The target is a phosphatidylinositol kinase from Clostridium, or possibly one domain of it.

Target sequence: MTNNHIEDKEHTHKNEPHIHGGKYIGEKKDGKAHGEGTYLYKDGSKYVGQWKDDKMHGQGVHTWACGEKYIGQWENDDKHGYGIYTWPDGESYVGQWKNGIKYGDGIYTFSNGEKYIGEWKDDKIHGEGIYICEDGEKYIGTWEDDEAVSYKKI

Starting binder sequence: MSKQEKLFEKIKKVFKEKDPELVKLLEELEKNPKDKELIEKAGEKGFKYLKDPSASEKVKKMAEFLLIAIQGPEVMDFVFEQFGLDPEDEQ

This is the structural model for those sequences.
């Protein structure tokens, strides 16, 4: 680790409302998506999974037209609980989500194979964790807002 | 056997004596794969091992597989395709 700032991807796609221009194929209750179903967005994005009252809910896979994907739990159209997010360049996050935001414990894998394993807050590395460098060296420490505060080699 | 169950079997072999409680959680998850409390408990154990500097690399790798496997059987085909995992691979 040659500097204190970590270059994780801070932005993930926000889910768009199912109001305009897409197509729902699946189970319904009282005219609303409810149960298993697929929603095809106009831009080529897609959701396959569970629904509750026109909202993504339970387990599902969302693929965005840009190639980003989320696999995991949903609540009220937001990524929630345990889930996996992948970027087309090979980066990934495996961990906890709340209201569409990375939080709690997670593993972030960078495109060069480096990893951060630890705590997250507001889509940023924040709290205690372990950083694994490209050469395999490991550092345990504390981060705030993607910046290393203190760490030592282990 | 499903892809999730195959992955759980690999994980259970590693944790059979080290963490019998985790093995029991995985057996319960096979029966109730959408149970939020079981998923949360299994995830907490996975991160406990991943954050433990003294845990072996094999234990840490199985803990990573655990975090993937708890996503449920319906999404395992997609997860395996995305991460290139093959439960049939020999050690």
């Amino acid at each position: 680790m040659t500097n204190n700032h970590i270059e994780d991807k801070e932005h993930t796609h926000k889910n768009e409302p199912h109001i305009h221009g897409g197509k729902y194929i699946g189970e319904k209750k009282d005219g609303k998506a409810h149960g298993e179903g697929t929603y095809l967005y106009k831009d080529g994005s897609k959701y396959v999974g569970q629904w509750k009252d026109d909202k993504m809910h339970g387990q599902g896979v969302h693929t965005w037209a840009c190639g980003e994907k989320y696999i995991g739990q949903w609540e009220n159209d937001d990524k929630h609980g345990y889930g996996i997010y992948t970027w087309p360049d090979g980066e990934s996050y495996v961990g906890q989500w709340k209201n569409g935001i990375k939080y709690g414990d997670g593993i972030y894998t960078f495109s060069n194979g480096e990893k951060y394993i630890g705590e997250w807050k507001d889509d940023k590395i924040h709290g205690e964790g372990i950083y694994i460098c490209e050469d395999g060296e490991k550092y345990i420490g504390t981060w705030e807002d993607d910046e290393a505060v203190s760490y030592k080699k282990i | 056997m499903s892809k999730q169950e195959k992955l759980f079997e690999k994980i259970k072999k590693v944790f059979k004596e080290k963490d019998p409680e985790l093995v029991k959680l995985l057996e319960e998850l096979e029966k109730n794969p959408k149970d939020k409390e079981l998923i949360e408990k299994a995830g907490e154990k996975g991160f406990k091992y991943l954050k433990d500097p003294s845990a072996s690399e094999k234990v840490k790798k199985m803990a990573e597989f655990l975090l993937i496997a708890i996503q449920g059987p319906e999404v395992m085909d997609f997860v395996f395709e995305q991460f290139g995992l093959d439960p049939e691979d020999e050690q």

All the structures and binding outcomes described here come from computation, and none has been measured.

What happens with F47→W, in the binder's third helix, where the phenylalanine lies against the target's Y82, G95, D105, G106, I107 and I117? Predicted affinity falls sharply, and the mutant cannot be placed reliably on the target. Glycines leave shallow hollows in a strand surface, and this one probably fits a phenyl ring but not the larger indole.

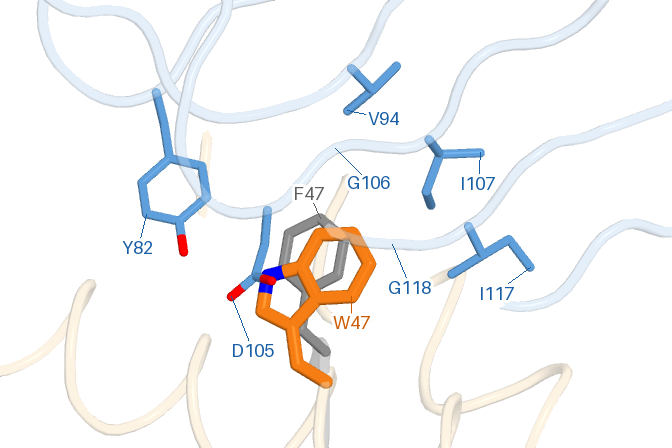
The F47→W site near target Y82, D105, G106, I107 and I117, with the old side chain in gray, the new one in orange and target residues in blue. In every panel, a dashed line is a polar contact in that particular model; the discussion ignores those that don't recur across predictions.

How does G72→D fare, in the loop between the binder's fourth and fifth helices, where the glycine makes no lasting contact with the target? The mutant is a much poorer predicted binder, with no trustworthy bound arrangement. Lost contacts cannot explain this. The turn may need glycine's flexibility, or may have no room for a charged side chain.

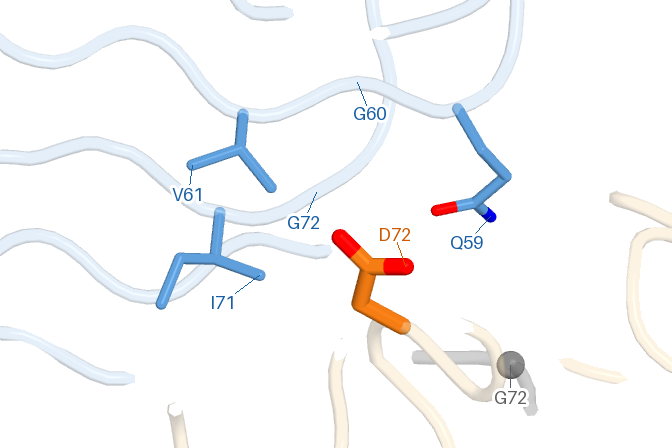
The G72→D site beside target Q59, G60, V61, I71 and G72.

What about L50→I together with E74→Q? Binder L50, in the third helix, rests on target I107, while E74, in the fifth, only grazes target Q59. Predicted affinity rises, and this mutant becomes the parent sequence. I50 reaches both I107 and I117 on the target. Q74 hydrogen bonds to target E36, lies against Q50 and Q59, and forms a backbone hydrogen bond with Q59. A neutral amide plausibly suits the acidic E36 better than glutamate does, though either replacement could account for the gain.

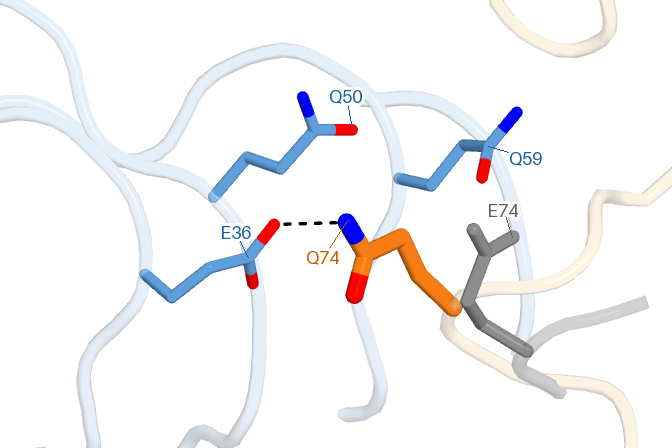
The E74→Q site with target E36, Q50 and Q59.

Where does the pair E40→H and Q74→P lead? Binder E40, in the third helix, brushes target Y82, and Q74 makes the polar contacts just described. The result is a far poorer predicted binder. H40 only skims target Y82 and Q96, P74 has no stable contact, and contacts shift elsewhere too. Proline lacks glutamine's hydrogen-bonding side chain and constrains the backbone, making it the likelier cause, but the two effects are not separated.

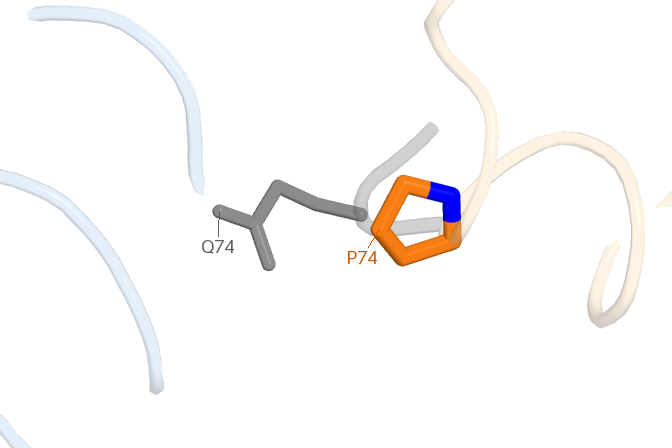
The Q74→P site, with the old binder laid onto the new pose and no target residue near enough to draw.

What follows from I68→Y, in the binder's fourth helix, where the isoleucine touches target I84? The mutant is a better predicted binder and takes over as the parent sequence. The tyrosine keeps I84 and extends to target V94, so its ring probably covers more of this hydrophobic patch. That seems to outweigh the loss of the contacts that binder V75 and the Q74 backbone bond provide at target Q59.

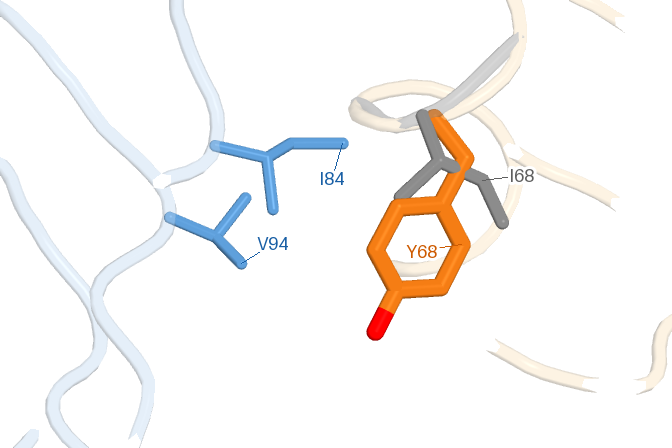
The I68→Y site with target I84 and V94.

How does the design respond to Q82→I? This glutamine, in the binder's fifth helix, hydrogen bonds to target K69 and leans on I71 and T86. Predicted affinity is essentially unchanged, so the parent sequence stays. The isoleucine retains only the contact with T86, suggesting that the hydrogen bond is worth little, as is common where water can compete.

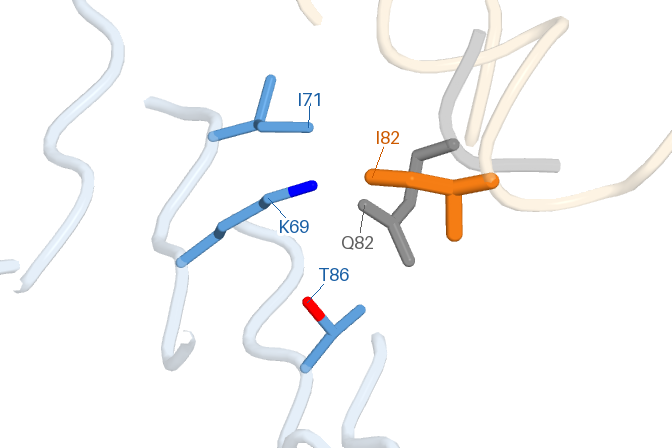
The Q82→I site with target K69, I71 and T86.

What comes of combining P33→V with K51→E? Binder P33, in a loop, has a backbone hydrogen bond to target Q59, and K51, in the third helix, forms a salt bridge with target D105. Predicted affinity falls steeply, and no reliable complex emerges. Glutamate would face D105 with the same charge, a likely source of repulsion, although removing the proline may also loosen the loop.

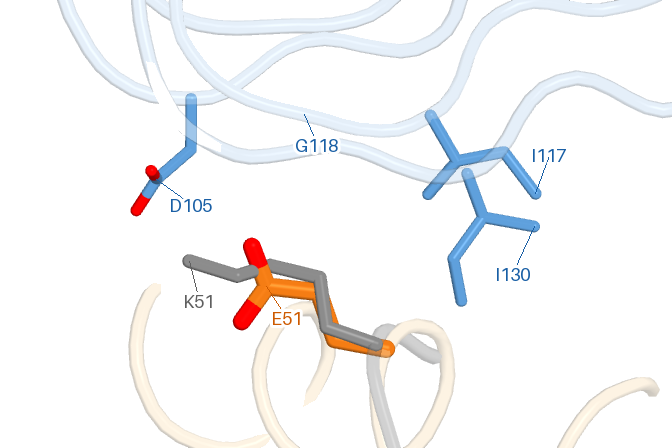
The K51→E site with target D105, I117, G118 and I130.

What do I39→L and E40→Q do, side by side in the binder's third helix? I39 sits against target Q73, and E40 has only slight contact with target Y82. Predicted affinity holds about level, and neither replacement is kept. L39 lightly touches target Q59, Q73 and Y82, and Q40 brushes Y82 and Q96. Both positions appear peripheral enough to accept conservative changes.

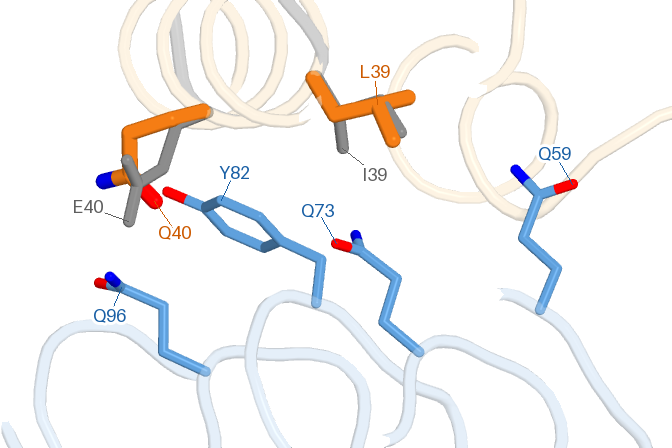
The I39→L and E40→Q sites with target Q59, Q73, Y82 and Q96.

How about I50→V with P73→K? Binder I50 spans target I107 and I117, while P73, at the start of the fifth helix, just grazes target Q59. This mutant is a poorer predicted binder. The shorter valine keeps I117 but loses I107, and the lysine finds no lasting partner. Binder L67 and I70 also come away from target V94 and Y82. Thinner hydrophobic packing, the loss of a rigid proline, or both could be responsible.

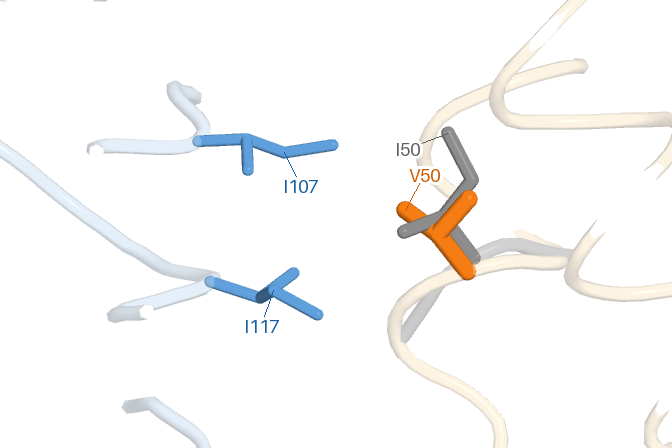
The I50→V site with target I107 and I117.

And what of P73→L alone, at that same binder position near target Q59? Predicted affinity falls by a wide margin. The leucine makes no consistent contact, but so small a change in contacts hardly explains the result. Proline often favors the start of a helix and may help position this one, which would also fit the decline in the mutant carrying lysine here.

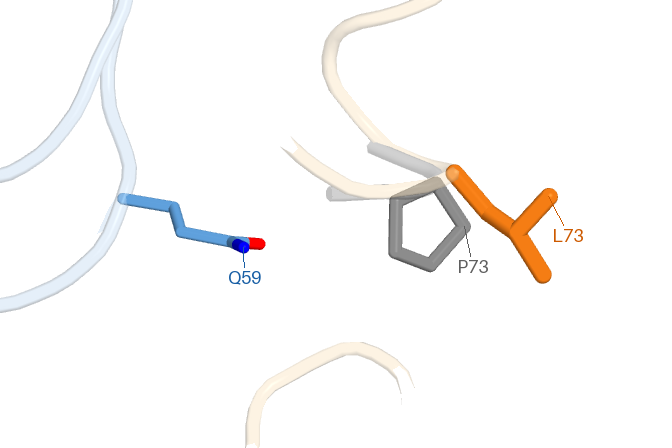
The P73→L site with target Q59.

What is the effect of K51→S plus F78→I? Binder K51 pairs with target D105, and F78, in the fifth helix, covers target V61 and I71. The mutant is a much poorer predicted binder. The isoleucine still meets V61 and I71, whereas the serine loses the salt bridge and merely skims target I117 and I130. That points toward the missing charge, though exchanging a flat ring for a branched side chain may cost something too.

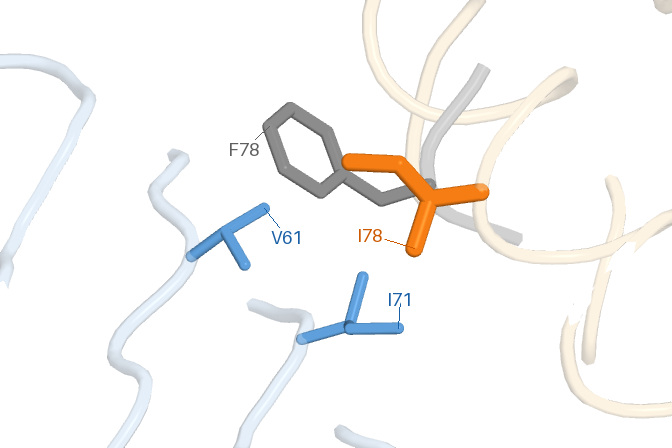
The F78→I site with target V61 and I71.

How do G43→A and F78→H work together? Binder G43, in the third helix, lies just within reach of target Y82, and F78 rests on target V61 and I71. Predicted affinity falls. The alanine presses against Y82, while binder E44 loses its backbone hydrogen bond to that tyrosine, and the histidine retains only V61. The added methyl group may hold the helix away from the target, but this pair alone cannot settle the cause.

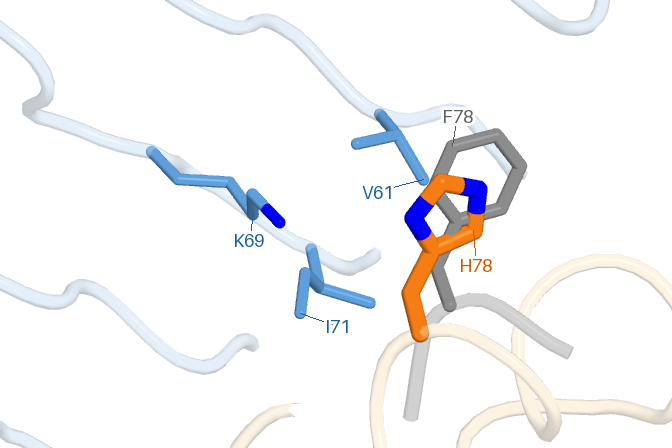
The F78→H site with target V61, K69 and I71.

What happens when K36→Y accompanies Q82→N? Binder K36, in the third helix, forms a salt bridge with target E75, and Q82 contacts target K69, I71 and T86. A poorer predicted binder results. The tyrosine settles against target Q73 and H80, and the shorter asparagine makes no lasting contact. Since isoleucine is tolerated at binder position 82, the lost salt bridge is a reasonable suspect, though not a proven one.

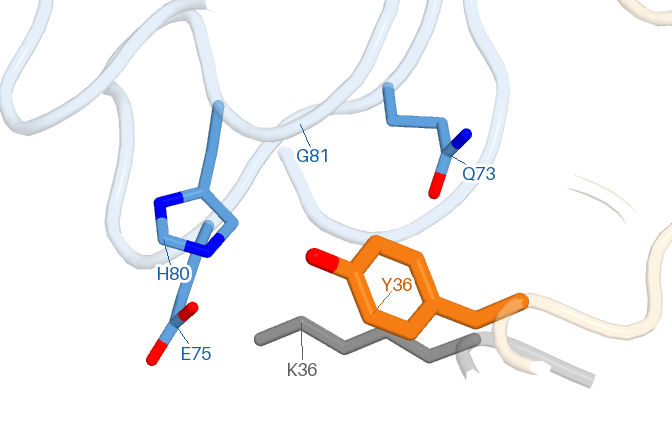
The K36→Y site with target Q73, E75, H80 and G81.

How does Q71→K turn out, at the end of the binder's fourth helix, where the glutamine lies on target I84? Predicted affinity falls heavily. The lysine touches both Y82 and I84 on the target, yet binder I39, I50 and I70 lose their contacts with target Q73, I107 and Y82, respectively. A charge on this largely nonpolar surface is probably costly to bury and may disturb the surrounding fit.

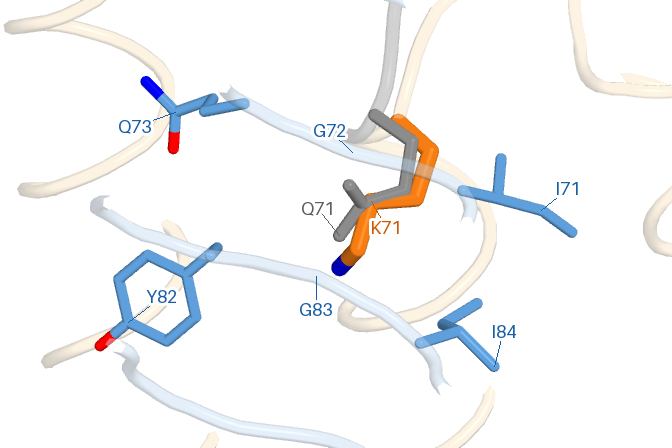
The Q71→K site with target I71, Q73, Y82 and I84.

What about I70→D with Q82→R? Binder I70, in the fourth helix, packs against target Y82, and Q82 hydrogen bonds to target K69. The mutant is a far poorer predicted binder, and its position on the target is uncertain. Aspartate would put a charge where a hydrophobic side chain meets an aromatic ring, and arginine would bring a positive charge near K69. Either could do the damage.

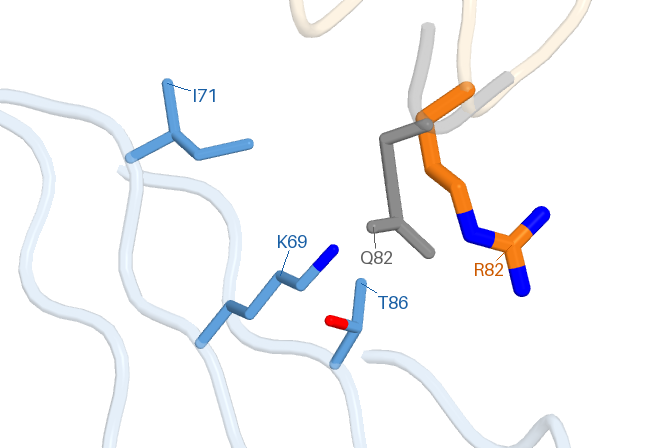
The Q82→R site with target K69, I71 and T86, with the mutant laid onto the earlier design's pose.

What does F78→H do by itself, where the binder's phenylalanine covers target V61 and I71? Predicted affinity barely moves, and the parent sequence is retained. The histidine keeps both contacts, so a smaller, more polar ring seems adequate. This makes G43→A the likely cause of the earlier paired decline, alone or in combination with the histidine.

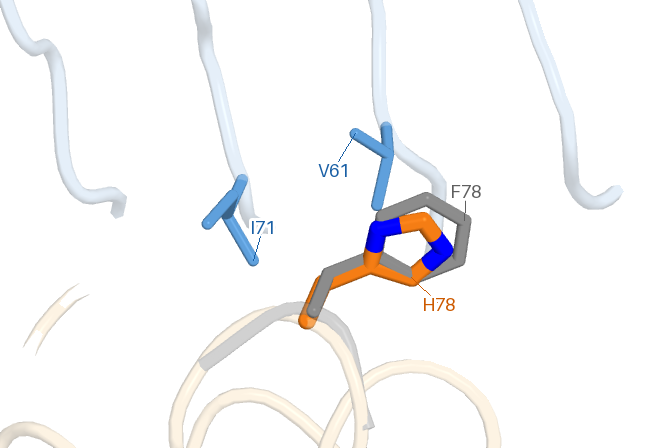
The F78→H site with target V61 and I71.

How does Q82→T compare with the binder's glutamine and its contacts to target K69, I71 and T86? The mutant is about as good a predicted binder and is not carried forward. Threonine only brushes I71 and T86, with no bond to K69. Like the isoleucine result, this suggests that the glutamine's hydrogen bond is dispensable.

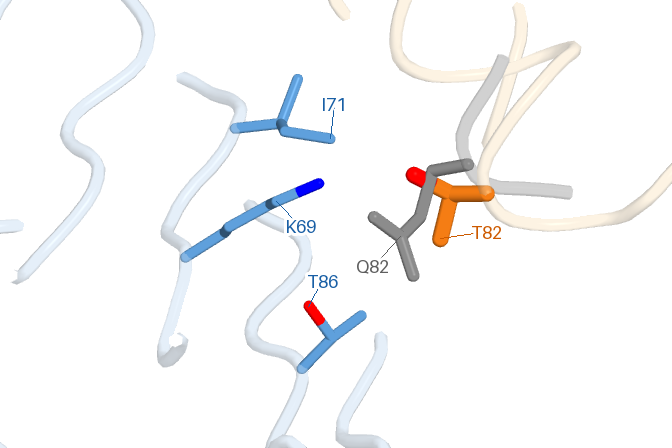
The Q82→T site with target K69, I71 and T86.

What comes of K60→L together with V75→L? Binder K60, in the fourth helix, sits close to the similarly charged target K138, and V75, in the fifth, touches target G60, V61 and I71. Predicted affinity rises, and the mutant becomes the parent sequence. L60 scarcely touches K138, while L75 keeps the valine's partners and adds target Q59 and G72. Relief of repulsion and better filling of a glycine-lined hollow may both contribute. The gain comes even though binder E57 loses its salt bridge to K138 and Y68 leaves target I84 and V94.

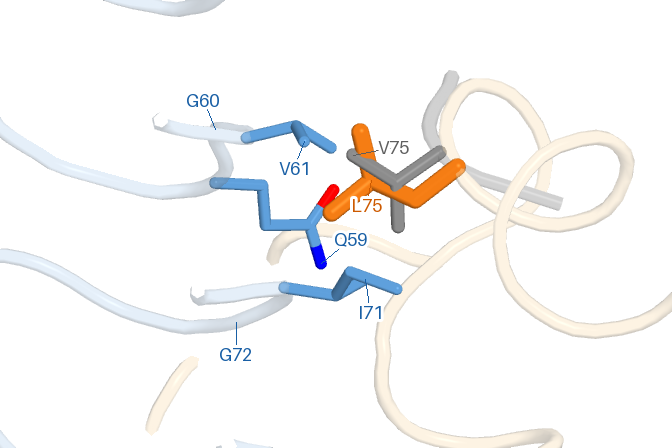
The V75→L site with target Q59, G60, V61, I71 and G72.

This mutant is the best design overall, a far better predicted binder than the start, with a confidently modelled interface. It carries L50→I, K60→L, I68→Y, E74→Q and V75→L.

Final binder sequence: MSKQEKLFEKIKKVFKEKDPELVKLLEELEKNPKDKELIEKAGEKGFKYIKDPSASEKVLKMAEFLLYAIQGPQLMDFVFEQFGLDPEDEQ

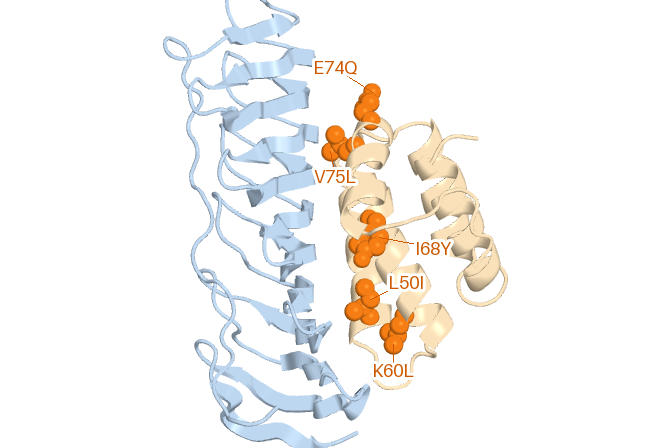
The whole final complex, with the target in pale blue, the binder in pale orange and side chains that differ from the start as orange spheres.

For this target, the predictions favor close hydrophobic coverage of its strands. On the binder, that means phenylalanine at 47 over target G95 and G106, isoleucine at 50 across I107 and I117, and leucine at 75 between G60 and G72. Binder L67, I70 and the uncharged Q71 cover target V94, Y82 and I84, and a flat ring at 78, phenylalanine or histidine, suits V61 and I71. Y68 and Q74 arrive with predicted gains, but neither keeps a firm contact in the final complex.

Around that core, the predictions favor lysine at binder position 51 opposite target D105, retain the salt bridge from binder E64 to target K115, and lean toward a neutral residue at 60 near target K138. Binder position 82 accepts glutamine, isoleucine or threonine. The changes to avoid are tryptophan at 47, lysine at 71, and replacing the binder's G72 or P73. With less certainty, because they appear only in pairs, the predictions also disfavor added bulk at 43, aspartate at 70, proline at 74 and losing the positive charge at 36 or 51.